User: What chemical problem does a nanobody face at its site on this YCII-related domain-containing protein from the pseudomallei group?

Target: MYVIDIRYTAPLERIDDALERHRAYLQRHFDAGVFVACGPKVPRDGGVILAVRIERDRLDAILETDPFVTEGLVTYTVTEFKTTRVAPGVNLPALPS

Starting nanobody: EVQLVESGGRLVRTGGSLRLSCAASGFTFRDYPMGWFRQAPGKEREVVAAIASSGSPTWHADSVKGRFTISRDNAKNTVYLQMNSLKPEDTAVYYCAAMEVTRGEGGKWIYWGQGTQVTVSS

Structure prediction before any mutation:
Amino acid sequence: MYVIDIRYTAPLERIDDALERHRAYLQRHFDAGVFVACGPKVPRDGGVILAVRIERDRLDAILETDPFVTEGLVTYTVTEFKTTRVAPGVNLPALPS
Amino acid sequence: EVQLVESGGRLVRTGGSLRLSCAASGFTFRDYPMGWFRQAPGKEREVVAAIASSGSPTWHADSVKGRFTISRDNAKNTVYLQMNSLKPEDTAVYYCAAMEVTRGEGGKWIYWGQGTQVTVSS
């Protein structure tokens, strides 16, 4: 499972101008079952995306074409972790115990 | 030494087509996402298309979607921009660029070409 930590490097006005393009990008990967949750940080200086069911090289490729990234509005980091526990009722993939 | 050298820019009429090329050297081209940017007189430089290191996926700005197509040939260390249905507002200097993507940081355009002029007459 992956955590994508997005940091805004442009003023919020420029982020907001690109927000519809970014949301369309996110929707395609939600529809593919790769993105499973996302949202702006609190306070709003970036965002977080949770991704599953993807190899790291392929995840990197789809992140490289995020409008926020291509338009030079953000930088990001990727953390992979083993999902050894998932709470009851949460529909996320988990490793066998 | 890293070099990105654009070519193919010229004067074309409205509705015409043009293909830009960018030859890369001095780095491992196949590991870098690539992009095409443009800068019209008095305007800020803007990204028009981007392509992942492996050639897929691609991204195009709304202003050029359906008209421009980015592609790459990793065996030739070259990225292309096919430009169709050209309009006067496409007049700009076009730059190719390479993005640095590492586990610690992504989203930074670090290598730039010198640019090639595209002029679209009405």

Reply: It has to cover a surface where charged groups lie among small nonpolar patches, and burying a charge is costly unless something replaces the water around it. The target's helices present Arg58, Asp60, Glu64 and Glu71 alongside Ala61, Ile62, Thr65, Val69 and Thr70, while a strand offers Thr75 and Tyr76.

The starting nanobody, our first working design, meets the helical surface with its three CDR loops and framework residue Val47. Its Gly106 also forms a backbone hydrogen bond with target Tyr76. Numbering runs sequentially along each chain, with no antibody scheme. All structures and binding effects here are model predictions, so experiments might show something different.

User: What does Arg103→Tyr in CDR3 do?

Reply: Computed binding goes down. Binder Arg103 lies against target Arg56, putting like charges close together. Tyrosine would remove that repulsion, yet this design has no reliably predicted position on the target. The contacts do not explain the loss, and arginine stays.

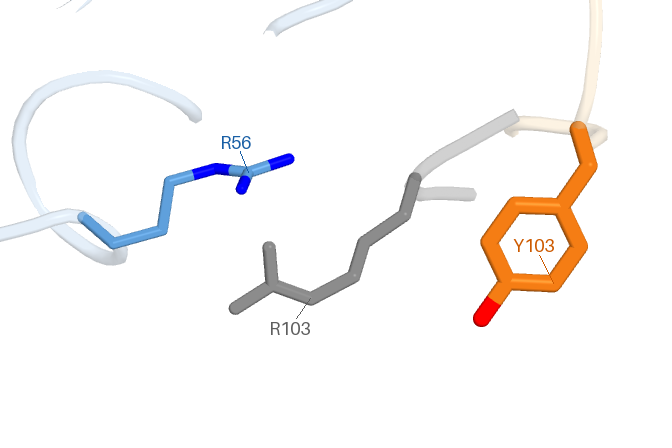
Arg103→Tyr overlaid on the earlier pose near target Arg56, with the old side chain gray, the new one orange and the target blue. Each close-up shows one of several predicted models, with close polar atoms joined by dashes; the description keeps to bonds found in a majority of the models.

User: What about Pro33→Leu in CDR1?

Reply: It gives a predicted loss. Binder Pro33 rests against target Glu64, whereas the leucine design cannot be placed with confidence. Proline is compact and restricts its own backbone, so either extra bulk or a looser loop could be responsible.

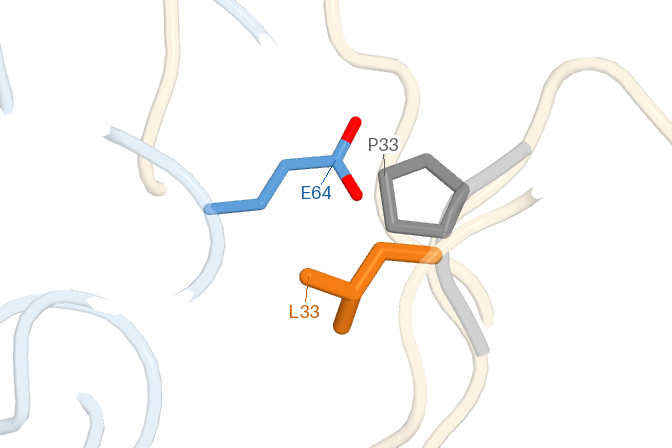
Pro33→Leu beside target Glu64.

User: How does Ala52→Val in CDR2 fare?

Reply: Computed binding drops. The methyl group of binder Ala52 meets target Ala61, and with valine the arrangement of the complex becomes uncertain. Facing alanines let two backbones approach closely, which may leave no room for a branched side chain.

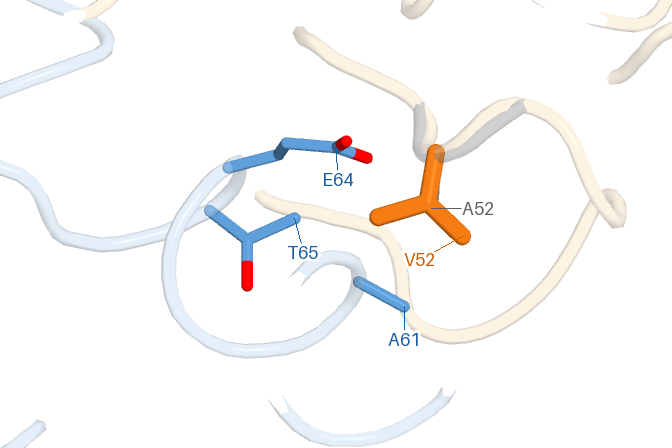
Ala52→Val overlaid on the earlier pose, with target Ala61, Glu64 and Thr65.

User: And Trp109→Glu in CDR3?

Reply: The result is a predicted loss. Binder Trp109 only grazes target Val69 and Thr70, but no dependable pose emerges with glutamate. The large ring may support the loop or shelter this patch in a way that a charged side chain cannot.

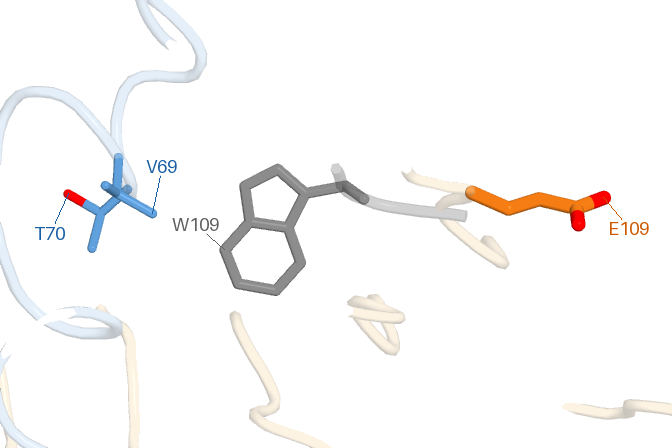
Trp109→Glu overlaid on the earlier pose, near target Val69 and Thr70.

User: What happens with Glu105→Tyr in the same loop?

Reply: Computed binding is about unchanged. Binder Glu105 makes only light contact with target Thr75 and Tyr76, while tyrosine settles against Thr75. The added packing may simply offset whatever the carboxylate provides. The working design keeps glutamate.

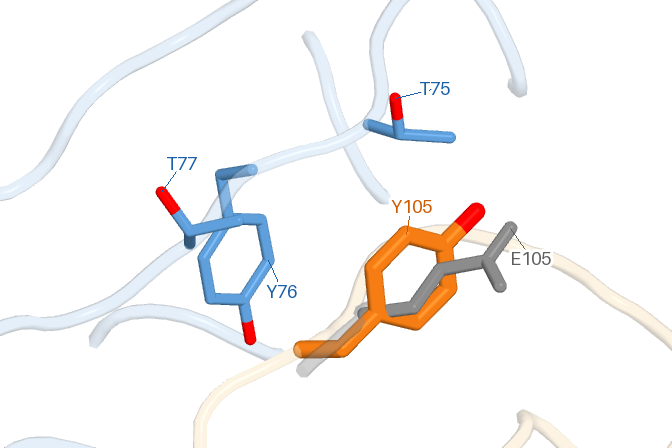
Glu105→Tyr beside target Thr75, Tyr76 and Thr77.

User: What does Ala52→Phe give?

Reply: A predicted loss. The contact between binder Ala52 and target Ala61 gives way to a complex with no trustworthy geometry. Valine and phenylalanine are both more hydrophobic than alanine, but both are also larger, which suggests that space is the limit here.

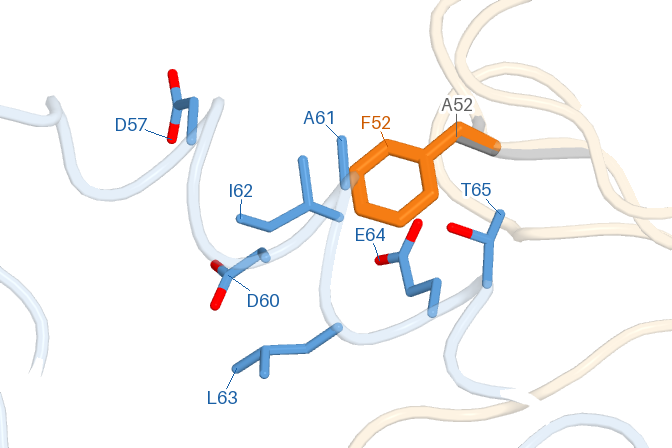
Ala52→Phe overlaid on the earlier pose, with target residues including Asp60, Ala61, Glu64 and Thr65.

User: How about Gly107→Val in CDR3?

Reply: Computed binding falls. Binder Gly107 brushes target Val69, Val74 and Tyr76, and the valine design finds no convincing placement. Glycine permits backbone shapes that other residues resist, and that freedom may help neighbouring Gly106 pair with the target strand.

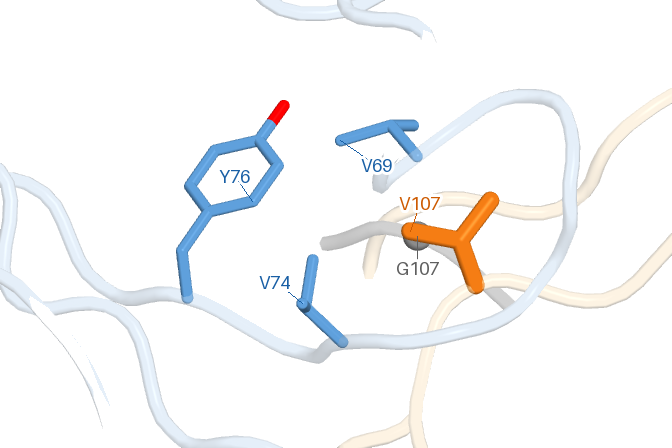
Gly107→Val among target Val69, Val74 and Tyr76.

User: What is the effect of Pro33→Arg?

Reply: It brings a predicted loss. Since proline touches target Glu64, arginine could in principle form a salt bridge there, but the modelled complex is too uncertain to support one. As with leucine, giving up proline's shape may be the cost.

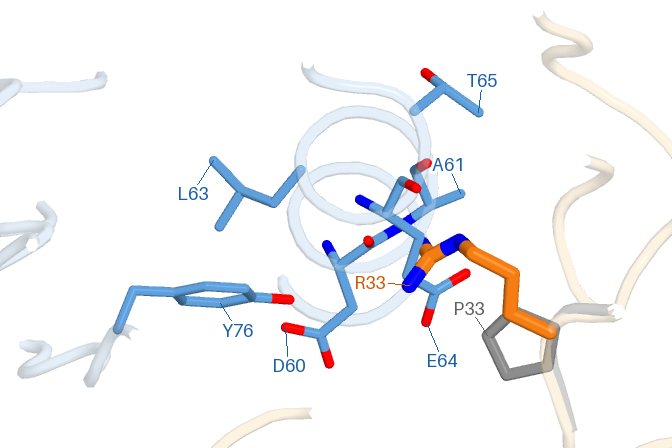
Pro33→Arg overlaid on the earlier pose, with target residues including Asp60, Glu64 and Tyr76.

User: And Glu105→Asp?

Reply: Computed binding goes down. Glutamate sits at the edge of target Thr75 and Tyr76, while the aspartate design yields no reliable contacts to compare. Aspartate keeps the charge but is one carbon shorter. Because uncharged tyrosine is tolerated, reach or backbone preference may matter more than charge at this position.

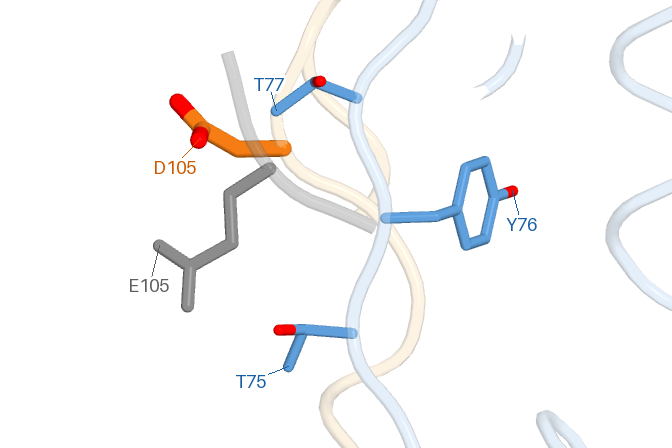
Glu105→Asp near target Thr75, Tyr76 and Thr77.

User: Where does Trp59→Leu in CDR2 leave the design?

Reply: About level in computed binding. Binder Trp59 lies across target Thr65, Thr70 and Glu71. Leucine keeps the threonine contacts and exchanges Glu71 for Pro67, so a smaller hydrophobic side chain seems able to cover this patch. The working design is still the starting sequence.

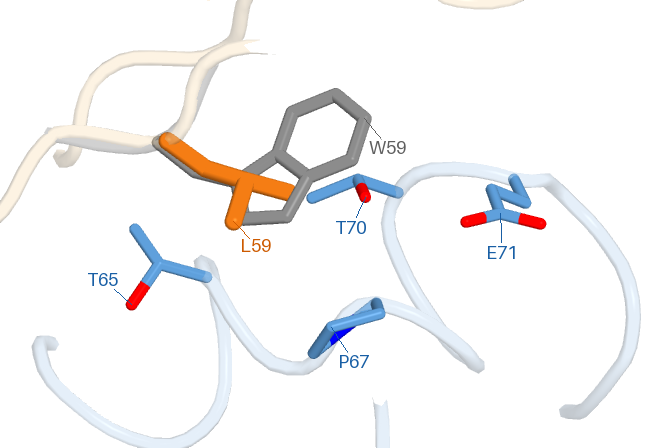
Trp59→Leu with target Thr65, Pro67, Thr70 and Glu71.

User: What about Ser53→Arg, also in CDR2?

Reply: Computed binding goes up sharply. Binder Ser53 hardly reaches target Glu64, whereas arginine forms a salt bridge with it, along with a hydrogen bond involving the backbone. A long, positive side chain plausibly suits this acidic part of the helix because it supplies both reach and an opposite charge. Arg53 enters the working design.

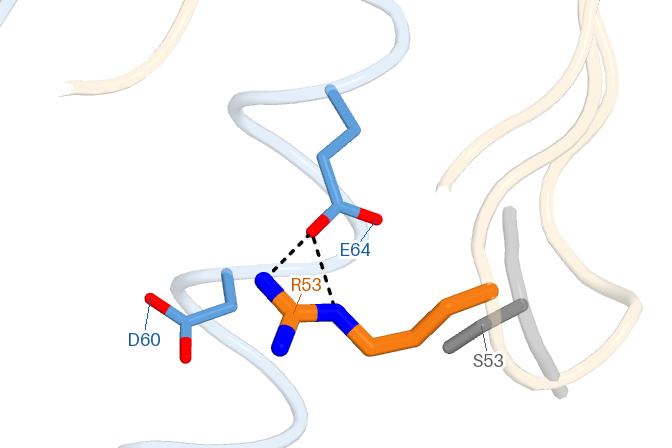
Ser53→Arg beside target Asp60 and Glu64.

User: On that background, what does Pro57→Glu in CDR2 do?

Reply: It gives a predicted gain. Binder Pro57 sits against target Ala61, Ile62 and Thr65. Glutamate preserves that packing and adds a salt bridge to target Arg58, so its carbon stem appears to replace the ring while its tip pairs with a charge.

Nearby, binder Arg53 now touches target Asp60 and forms a salt bridge with it, and binder Ser56 gains a hydrogen bond to Arg58. The benefit may therefore be spread along the loop. The working design now carries Ser53→Arg/Pro57→Glu.

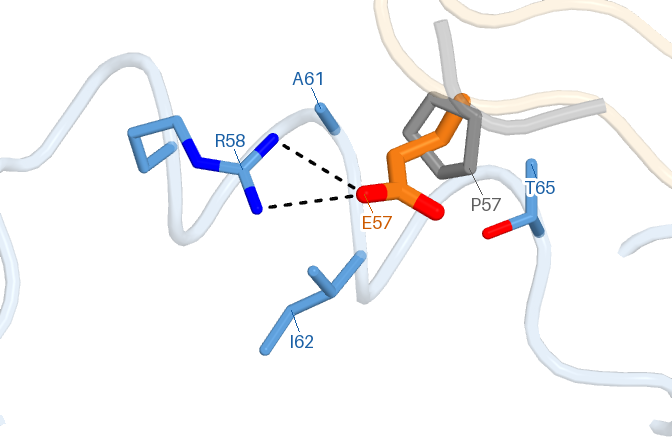
Pro57→Glu with target Arg58, Ala61, Ile62 and Thr65.

User: How does Gly107→Arg compare?

Reply: It causes a large predicted loss. Glycine only skims target Val69, Val74, Thr75 and Tyr76, while arginine leans on Tyr76 and hydrogen bonds to it. However, binder Glu105 loses the hydrogen bond and packing it has with target Thr75 in the working design. Binder Arg53 also shifts its packing from Asp60 to Glu64, and Trp59 picks up target Pro67.

Taken with the valine result, this suggests that a bulky residue here disturbs the loop's fit, even when it makes contacts of its own. Gly107 stays.

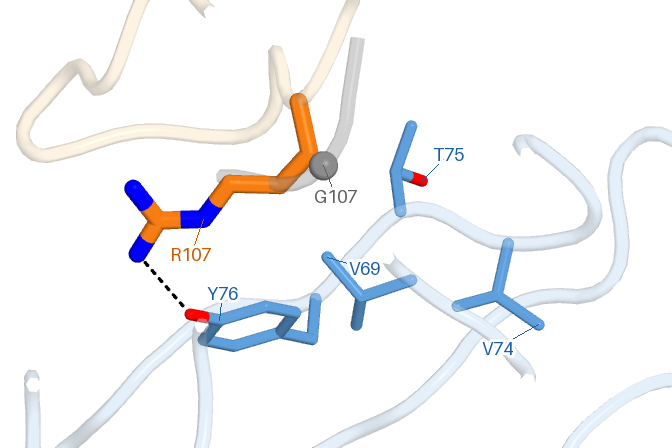
Gly107→Arg among target Val69, Val74, Thr75 and Tyr76.

User: What happens with Arg53→Lys?

Reply: Computed binding goes up. Lysine keeps the salt bridges to target Asp60 and Glu64 and the backbone hydrogen bond to Glu64. It gives up arginine's packing against Asp60, while binder Trp109 gains packing against target Thr70. The smaller charged tip may let the interface settle more comfortably, though the contacts do not establish why. The working design becomes Ser53→Lys/Pro57→Glu.

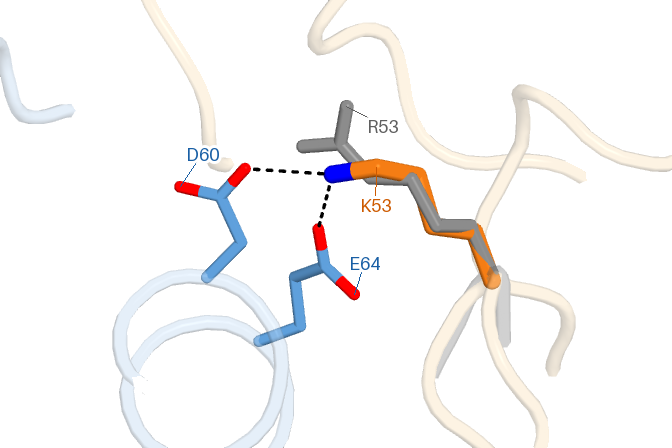
Arg53→Lys beside target Asp60 and Glu64.

User: And Pro33→Lys?

Reply: Computed binding falls steeply. Proline's contact with target Glu64 is replaced by a pose too doubtful to interpret. Lysine is favored at binder position 53 but not at 33, although both lie near Glu64, so an opposite charge seems to help only where the geometry accommodates it.

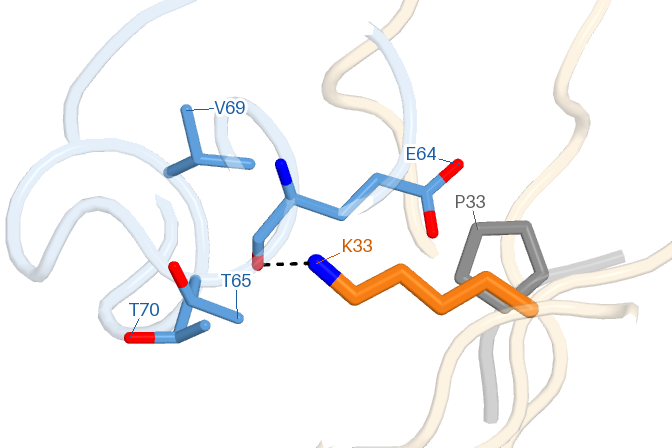
Pro33→Lys with target Glu64, Thr65, Val69 and Thr70.

User: What does Pro33→Ile do?

Reply: There is a large predicted loss. Isoleucine touches target Glu64 just as proline does, but other contacts shift. Binder Val47 and Trp59 both lose their packing against target Thr70, and Lys53 loses its salt bridge to Asp60 while gaining packing against Glu64. Binder Arg103 also comes up against the like charge of target Arg56.

Every replacement tried for Pro33 lowers computed binding, which suggests that its compact ring helps set how the whole nanobody sits. Proline stays.

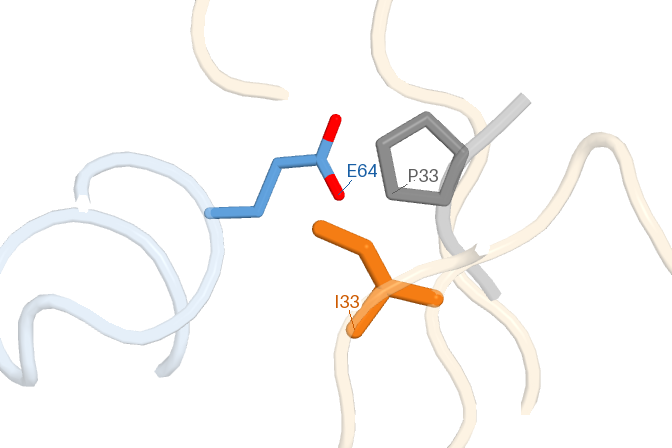
Pro33→Ile beside target Glu64.

User: Which design ranks highest overall?

Reply: The one carrying Ser53→Lys/Pro57→Glu, which has a confidently modelled interface and a large predicted gain over the start.

Final nanobody: EVQLVESGGRLVRTGGSLRLSCAASGFTFRDYPMGWFRQAPGKEREVVAAIAKSGSETWHADSVKGRFTISRDNAKNTVYLQMNSLKPEDTAVYYCAAMEVTRGEGGKWIYWGQGTQVTVSS

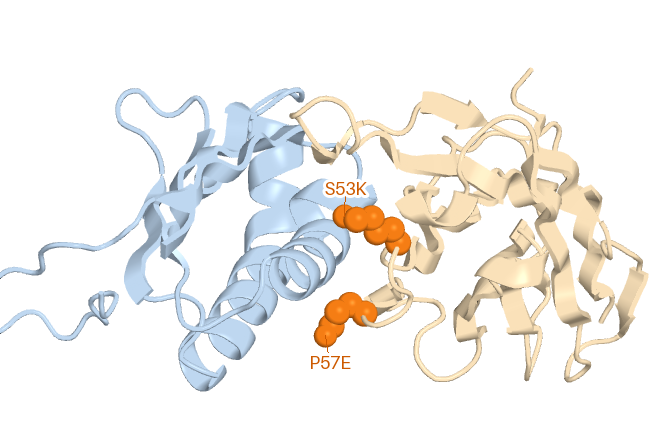
The final complex, with the target pale blue, the binder pale orange and the side chains that differ from the start shown as orange spheres.

User: So what does this target want from a binder?

Reply: The predictions favor complementary charges in CDR2. Binder position 53 does best with a positive side chain reaching target Asp60 and Glu64, with lysine ahead of arginine. At position 57, glutamate pairs with target Arg58 while still covering Ala61, Ile62 and Thr65.

Around these, the modelled interface has binder Val47, Ala50, Trp59 and Trp109 against target Thr70, and binder Met99 against Val69. Position 59 accepts leucine, while positions 47, 50 and 99 are untested. At the target strand, binder Gly106 pairs with the Tyr76 backbone, and Glu105 hydrogen bonds to Thr75 and forms a salt bridge with target Arg7. Tyrosine is tolerated at 105 in the starting background.

The predictions also favor keeping binder Pro33, Ala52 and Gly107, where compactness or backbone shape seems to count most. They argue against larger side chains at those positions, whether hydrophobic or, at 33 and 107, positively charged, and against tyrosine at 103, aspartate at 105 and glutamate at 109.